How does a binder hold a surface where oily and charged side chains lie side by side? That is the problem posed by this site on a bacterial Rieske domain-containing protein. Its strands present tryptophan, leucine and methionine, close to glutamates and lysines that are costly to take out of water unless they find polar partners.

The target sequence is: MQGWIDVGPADLIEGELRGLEVGERLVLLARYQGRITAMDDSCNHAGCLLSGGWMHEKKGAVVCPCHEYAFELGTGRNVTYPRLCDDQAAFEVRIERGRVMIHIPPE

The binder is a nanobody of 116 residues, starting from: QLQLVESGGGLVQAGGSLRLSCTASGSIGNSGWFRQGPGKEREFVAVIISDDGSTYYVDSVKGRFTISRDNAKNTLYLQMNSLKSEDTAVYYCAAPNDDEIRMIYWGKGTRVTVSS

Co-folded model of the target and the binder:
Amino acid sequence: MQGWIDVGPADLIEGELRGLEVGERLVLLARYQGRITAMDDSCNHAGCLLSGGWMHEKKGAVVCPCHEYAFELGTGRNVTYPRLCDDQAAFEVRIERGRVMIHIPPE
Amino acid sequence: QLQLVESGGGLVQAGGSLRLSCTASGSIGNSGWFRQGPGKEREFVAVIISDDGSTYYVDSVKGRFTISRDNAKNTLYLQMNSLKSEDTAVYYCAAPNDDEIRMIYWGKGTRVTVSS
Repeated sequence: MQGWIDVGPADLIEGELRGLEVGERLVLLARYQGRITAMDDSCNHAGCLLSGGWMHEKKGAVVCPCHEYAFELGTGRNVTYPRLCDDQAAFEVRIERGRVMIHIPPE
Repeated sequence: QLQLVESGGGLVQAGGSLRLSCTASGSIGNSGWFRQGPGKEREFVAVIISDDGSTYYVDSVKGRFTISRDNAKNTLYLQMNSLKSEDTAVYYCAAPNDDEIRMIYWGKGTRVTVSS
């Protein structure tokens, strides 16, 4: 289980954005189309928290509240045009006994 | 071009309530309220999702503000309860083009002043 971290209960409702501290990282959990996804919560444009924004359901993305940069749920890919910042780091998710497990590689 | 007109702003004492309205000249997609306080940048307040009615709020207003819409009237509302002095701002209604991400249509704003 190296690199896998229990980050809490899998009780997110559809469309919910939840910010968590995992060690020194800020992590966004989101529930979209029944699936829980995880990515870095700190927006790569200006550091605003994506968990404080909203979900664009049709595009399957979270929208940063500060400058409306948007990142695809599941992959972290920046879907904003023009593309002026990097993709968010996305983390693999498993649900084990009602708990959200995420994989954060070392370093 | 889509036109947005806000109303309902005014002077209110802390702890009071106001209801803002935004009338659009046509159908609006995901839309919301933003505000700009004195000497501050414009900030997100609330968004409502056109497809399923899901709502999102900035943390500082959760539990106090409620966004809603009346699709038949192309009207967006912001119910503002338990107002605090830090809620003092010009409030703007905003909407994107169709289902785009960025808000590109903006009203001229309605001023809300919360006195202590």

Every structure and every change in binding described here comes from a computer model's assessment of the interface, not from measurement. Residues are numbered sequentially along each chain, with no antibody numbering scheme. Each variant is compared with the baseline, the best design up to that point.

What happens with Y56W, just after the binder's second variable loop, CDR2? Predicted affinity falls. The tyrosine lies against target L17, W54 and M55 and hydrogen-bonds to the backbone of target G15. Tryptophan keeps the packing but loses that bond, while contacts around target H56 and K58 rearrange. This suggests that an aromatic ring does only part of the tyrosine's job.

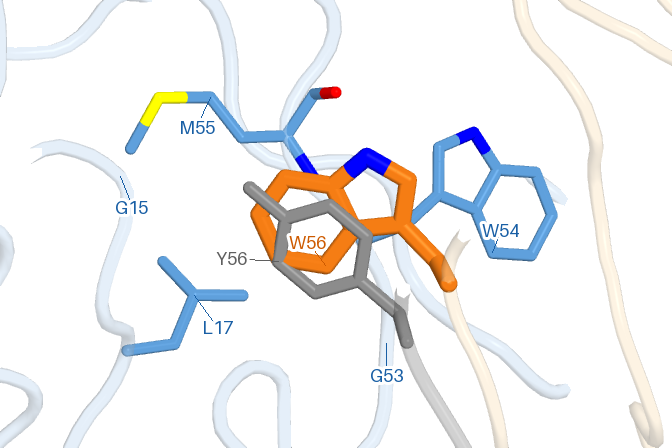
Y56W beside target G15, L17, G53, W54 and M55, with the old side chain gray, the new one orange and target residues blue. Only one of the repeated predictions is pictured each time, with dashes for its possible hydrogen bonds; the discussion ignores those that don't recur across predictions.

How does Y56S fare, with a hydroxyl on a short side chain? It brings a large predicted loss, and the model cannot place the binder reliably. Serine is probably too short either to reach target G15 or to cover L17, W54 and M55 as tyrosine does.

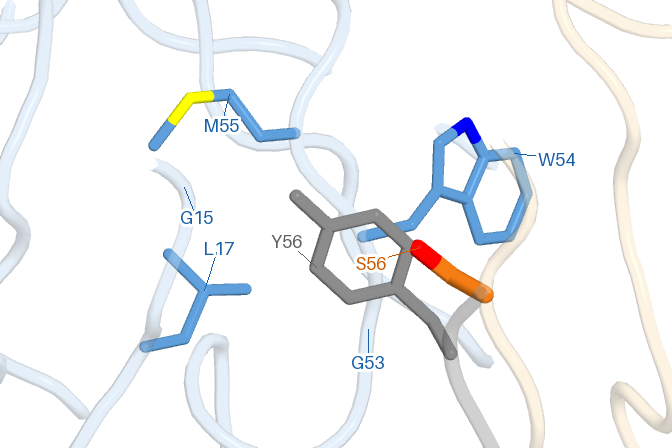
Y56S with target G15, L17, G53, W54 and M55.

And Y56R, which offers a long hydrogen-bond donor? Predicted affinity falls sharply, again with no dependable arrangement of the complex. Arginine has reach, but a flexible, charged side chain is likely a poor substitute for a rigid ring on this largely nonpolar patch.

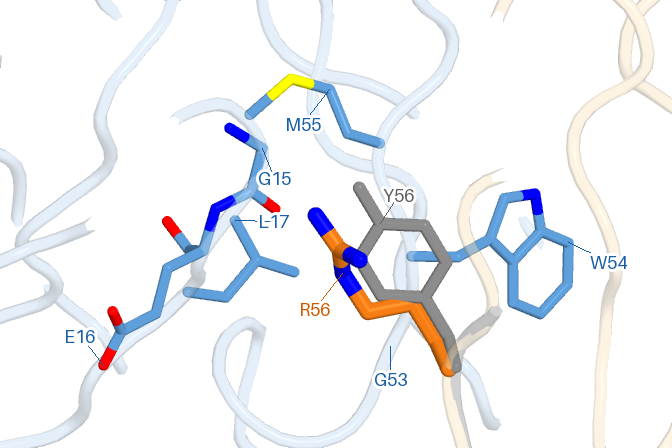
Y56R laid onto the earlier design's pose, near target G15, L17, W54 and M55.

What does N30T do in the binder's CDR1? Predicted affinity is essentially unchanged. Asparagine only grazes target H56, and threonine makes no consistent contact, so little seems to be at stake in this exchange of small polar groups. The baseline keeps N30.

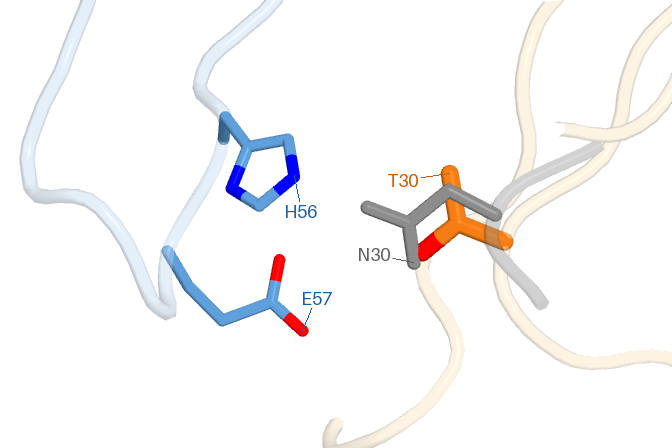
N30T near target H56 and E57.

What about E100T, which removes a negative charge from the binder's CDR3? It is predicted to destabilize the complex greatly, leaving the binder's position uncertain. The glutamate merely brushes target H56 and K59, so its contacts do not explain the result. It may help shape the loop or attract the lysine from a distance.

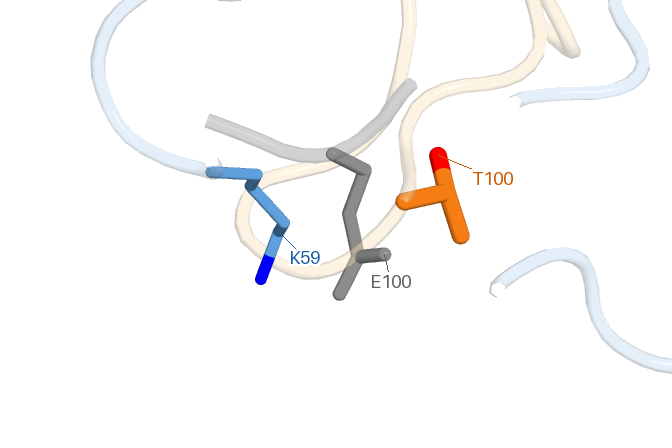
E100T near target K59.

Next door, how does the aromatic replacement D99F behave? The predicted loss is large. Binder D99 rests against target K58, and its backbone hydrogen-bonds to target H56. Phenylalanine has neither contact and only skims target K59. A side-chain replacement can evidently cost a backbone bond, perhaps by changing how the loop sits.

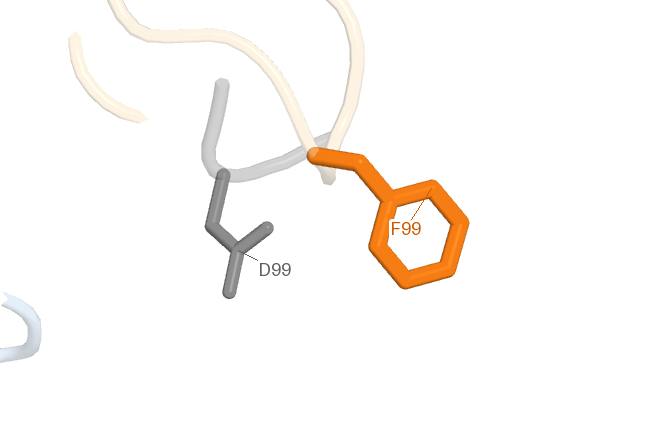
D99F with the old binder laid onto the new pose and no target residue close enough to be drawn.

What follows from shortening another CDR3 side chain with R102T? Predicted affinity falls steeply, and no trustworthy pose emerges. The arginine lies at the fringe of target H67, E68, Y69, T80 and Y81. Such faint contacts offer no clear explanation, though a long, positive side chain may suit the neighborhood of that glutamate.

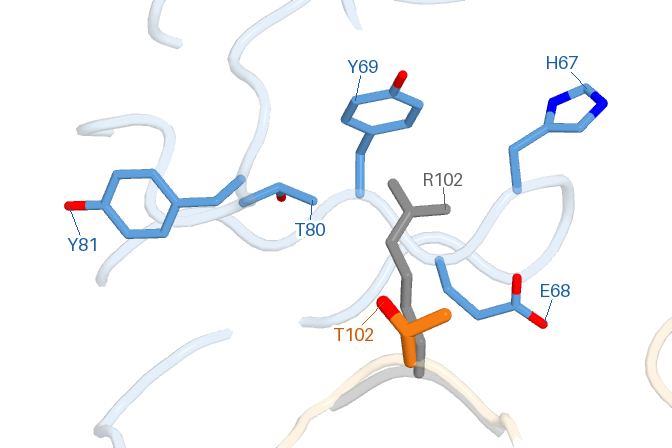
R102T with target H67, E68, Y69, T80 and Y81.

What does proline do in the binder's CDR2, as D51P? Predicted affinity rises, and this variant becomes the baseline. The aspartate forms a salt bridge with target K58 but also sits near the like charge of target E57. Proline gives up the bridge and nestles against both. Elsewhere, binder D52 now meets target E57, binder N30 hydrogen-bonds to target H56, and binder R102 to the backbone of target H67. Relief of repulsion and a stiffer loop plausibly outweigh the lost bridge.

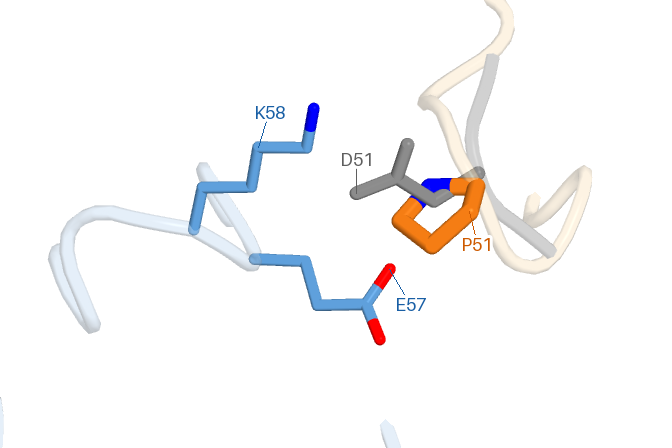
D51P beside target E57 and K58.

With P51 carried forward, what is the effect of N30D? It gives a predicted loss. Both asparagine and aspartate hydrogen-bond to target H56, and binder I49 and S54 even gain contacts with target E57, so the contacts leave the loss unexplained. The cost of partly burying a new charge is one possibility.

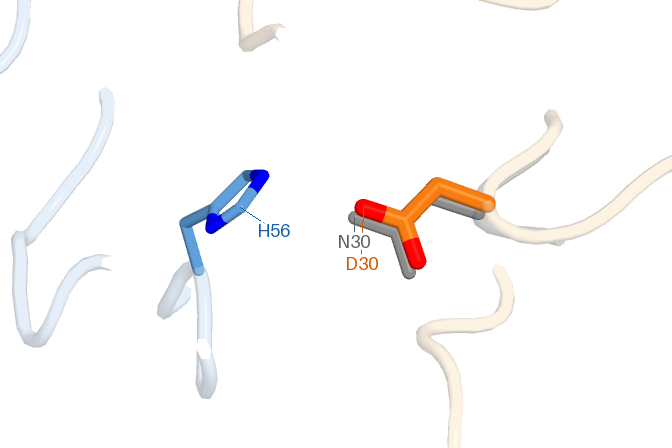
N30D beside target H56.

How does I49Y, at the start of the binder's CDR2, compare? It is predicted to destabilize the complex severely, and the model finds no convincing fit. The isoleucine sits against target W54, as do binder F34, F44 and V47 in the starting design. A tyrosine may be too bulky for that shared space.

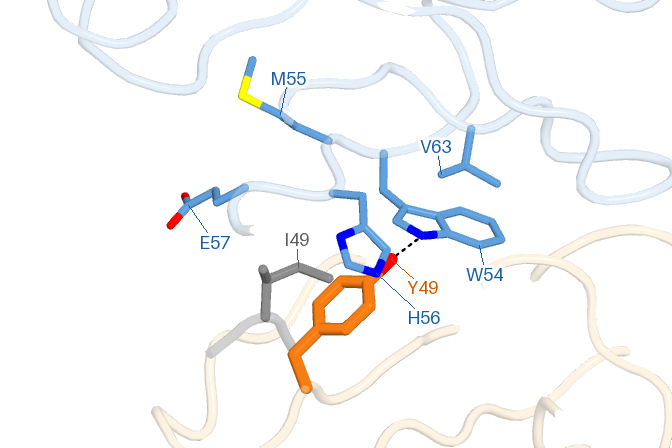
I49Y with target W54, M55, H56, E57 and V63.

What if R102G removes the CDR3 arginine's side chain altogether? A large predicted loss follows, with no well-defined pose. In this baseline the arginine hydrogen-bonds to the backbone of target H67. Glycine may loosen the loop, but since threonine also does badly, the missing arginine side chain is the simpler inference.

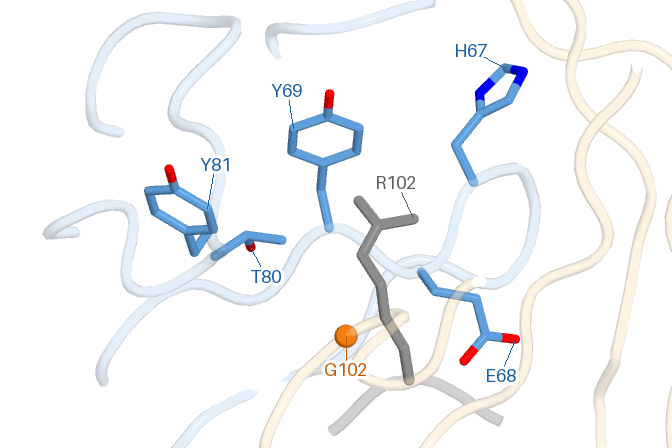
R102G with target H67, E68, Y69, T80 and Y81.

Back at binder position 56, what comes of the small, nonpolar replacement Y56V? Predicted affinity falls a long way, and the binder's placement becomes unreliable. Valine has no hydroxyl for target G15 and presumably covers less of L17, W54 and M55. Being hydrophobic does not appear to be enough.

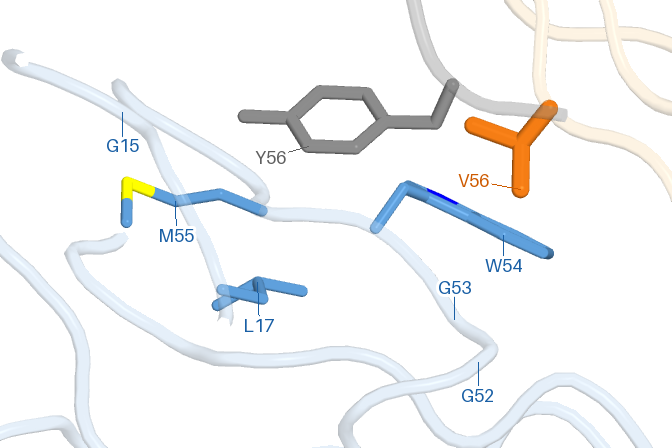
Y56V with target G15, L17, G52, G53, W54 and M55.

How does the binder's CDR3 respond to M103W? The result is a heavy predicted loss, without a credible pose. Methionine lies along target E68 and also hydrogen-bonds to it through the binder's backbone. A broad, rigid indole may prevent the close approach that a flexible methionine allows.

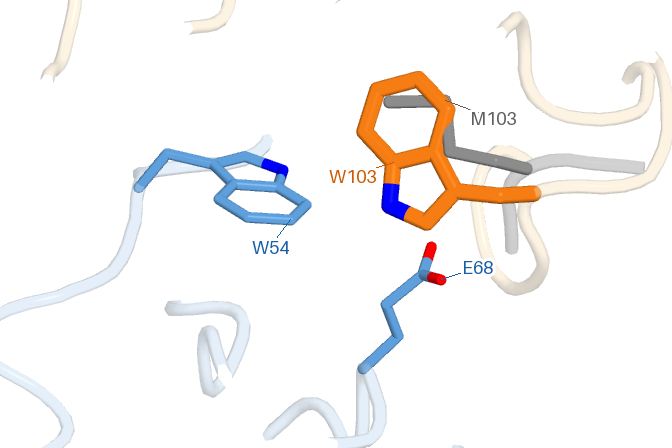
M103W laid onto the earlier design's pose, near target W54 and E68.

What does Y56W do now that the binder carries P51? Predicted affinity falls, this time sharply. Tryptophan again covers target L17, W54 and M55 without bonding to G15. Although binder F34 gains contact with target E68, two interactions that arrived with P51 vanish: binder D52 with target E57, and binder R102 with target H67. That may be why the same replacement costs more here.

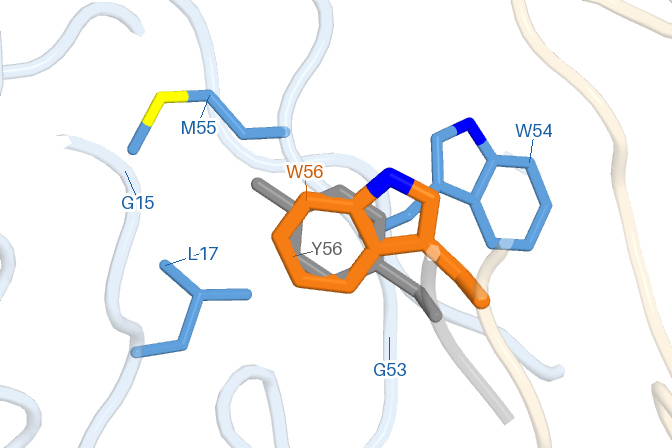
Y56W with target G15, L17, G53, W54 and M55.

What about S50N, immediately before the binder's proline? It is predicted to stabilize the complex and joins the baseline. Serine makes only glancing contact with target E57 and K58, and asparagine only with E57. The new contacts come from neighbors: binder I49 now leans on target E57, and binder S54 hydrogen-bonds to it. The benefit may be indirect, through the shape of CDR2, although those same contacts accompany a predicted loss with N30D.

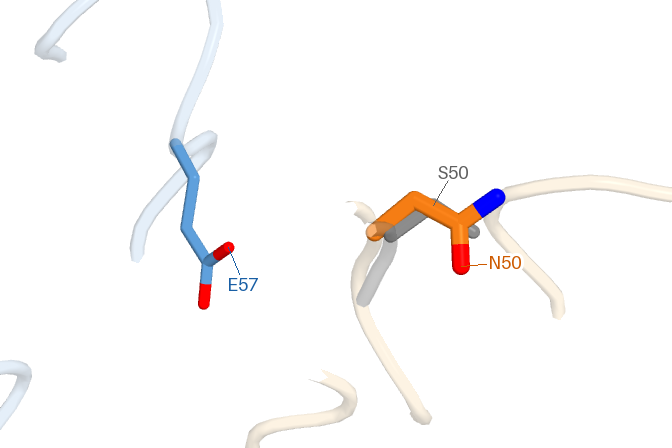
S50N near target E57.

On this baseline, how does I49L, an exchange between isomers, turn out? It produces a large predicted loss. Isoleucine fits against target W54 and E57, whereas leucine scarcely reaches them or M55. Binder P51 and D52 also lose their hold on target E57. Branching next to the backbone seems to matter for seating this loop.

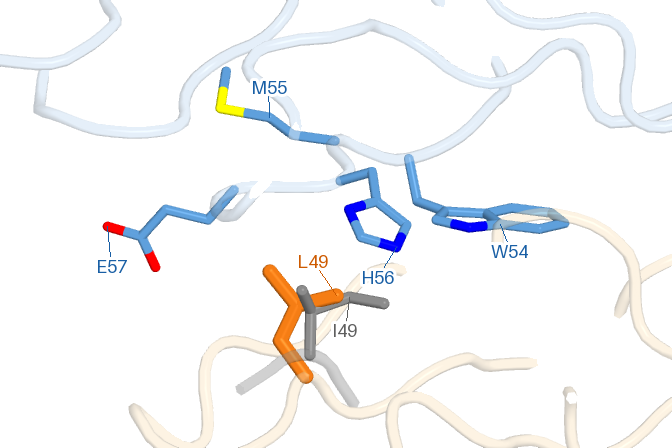
I49L with target W54, M55, H56 and E57.

And what of a positive charge there, with I49R? Predicted affinity falls steeply. Arginine hydrogen-bonds to the backbone of target S51, G52 and G53 and lies against G52 and W54, but the binder shifts. Its F34 and F44 leave target W54, and its P51 moves from target E57 to I13 and G15. The new bonds apparently cannot repay the disrupted packing.

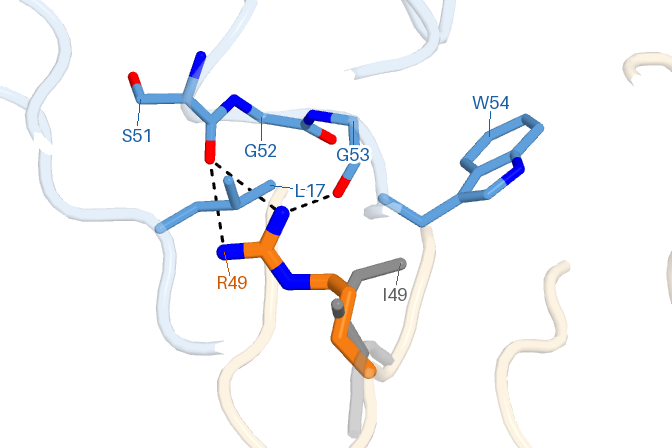
I49R with the old binder laid onto the new pose, near target L17, S51, G52, G53 and W54.

What does arginine do farther along the binder's CDR2, as S54R? It yields a predicted gain and is carried forward. Serine hydrogen-bonds to target E57. Arginine forms a salt bridge with that glutamate, hydrogen-bonds to the backbone of target E14, and stretches along E14, G15 and E57. Its length and charge appear well suited to linking these two acidic parts of the target.

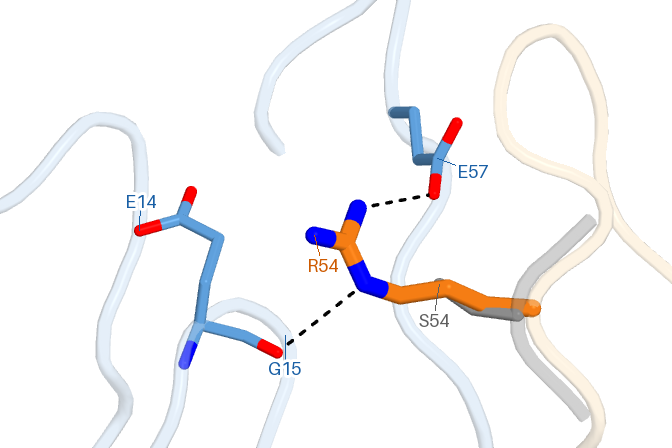
Binder S54R beside target E14, G15 and E57.

How does D99F fare alongside the altered CDR2? Predicted affinity falls, so the aspartate stays. In this baseline binder D99 has a salt bridge with target K58, in addition to resting against it and making the backbone bond to target H56. Phenylalanine trades all this for a faint touch on target K59, which probably accounts for the loss.

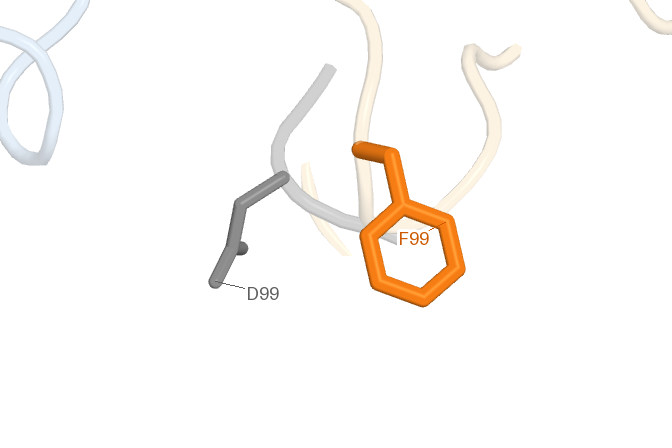
D99F, shown with the old binder laid onto the new pose and no target residue near enough to draw.

The best design overall combines S50N, D51P and S54R. Its predicted affinity is far above that of the start, and its interface is modelled with confidence.

Its sequence is: QLQLVESGGGLVQAGGSLRLSCTASGSIGNSGWFRQGPGKEREFVAVIINPDGRTYYVDSVKGRFTISRDNAKNTLYLQMNSLKSEDTAVYYCAAPNDDEIRMIYWGKGTRVTVSS

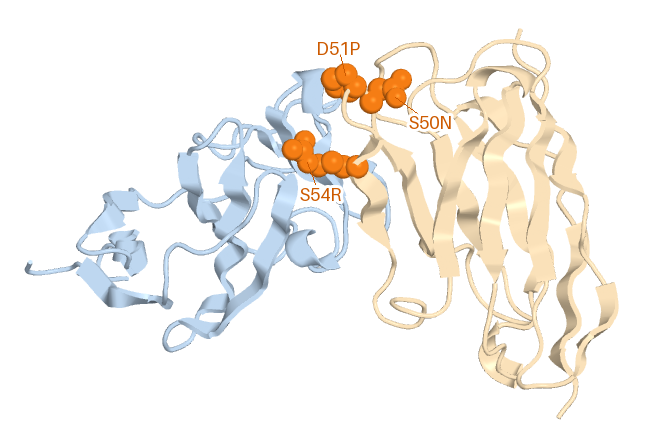
The whole final complex, with the target pale blue, the binder pale orange and the side chains that differ from the start as orange spheres.

The predictions favor a binder that surrounds target W54 with closely fitted aromatic and aliphatic side chains: F34, F44, V47, I49 and Y56. Of these, only the last two are varied here, and both are exacting. Binder position 49 prefers isoleucine to leucine, tyrosine or arginine. Position 56 prefers tyrosine, apparently because it both covers the nonpolar patch and bonds to the backbone of target G15.

Around target E57 and K58, the predictions favor proline over aspartate at binder position 51, asparagine at 50, and a long, positive arginine at 54. Neutral asparagine at binder position 30 is preferred to aspartate beside target H56. In CDR3, D99 pairs with target K58, I101 lies among target H56, K59, V63 and A70, and the flexible M103 runs along target E68. The changes to avoid are bulky aromatics at binder positions 99 and 103, new hydrogen bonds that come at the expense of packing on target W54, and the shortening of binder E100 or R102, whose sparse contacts understate their predicted importance.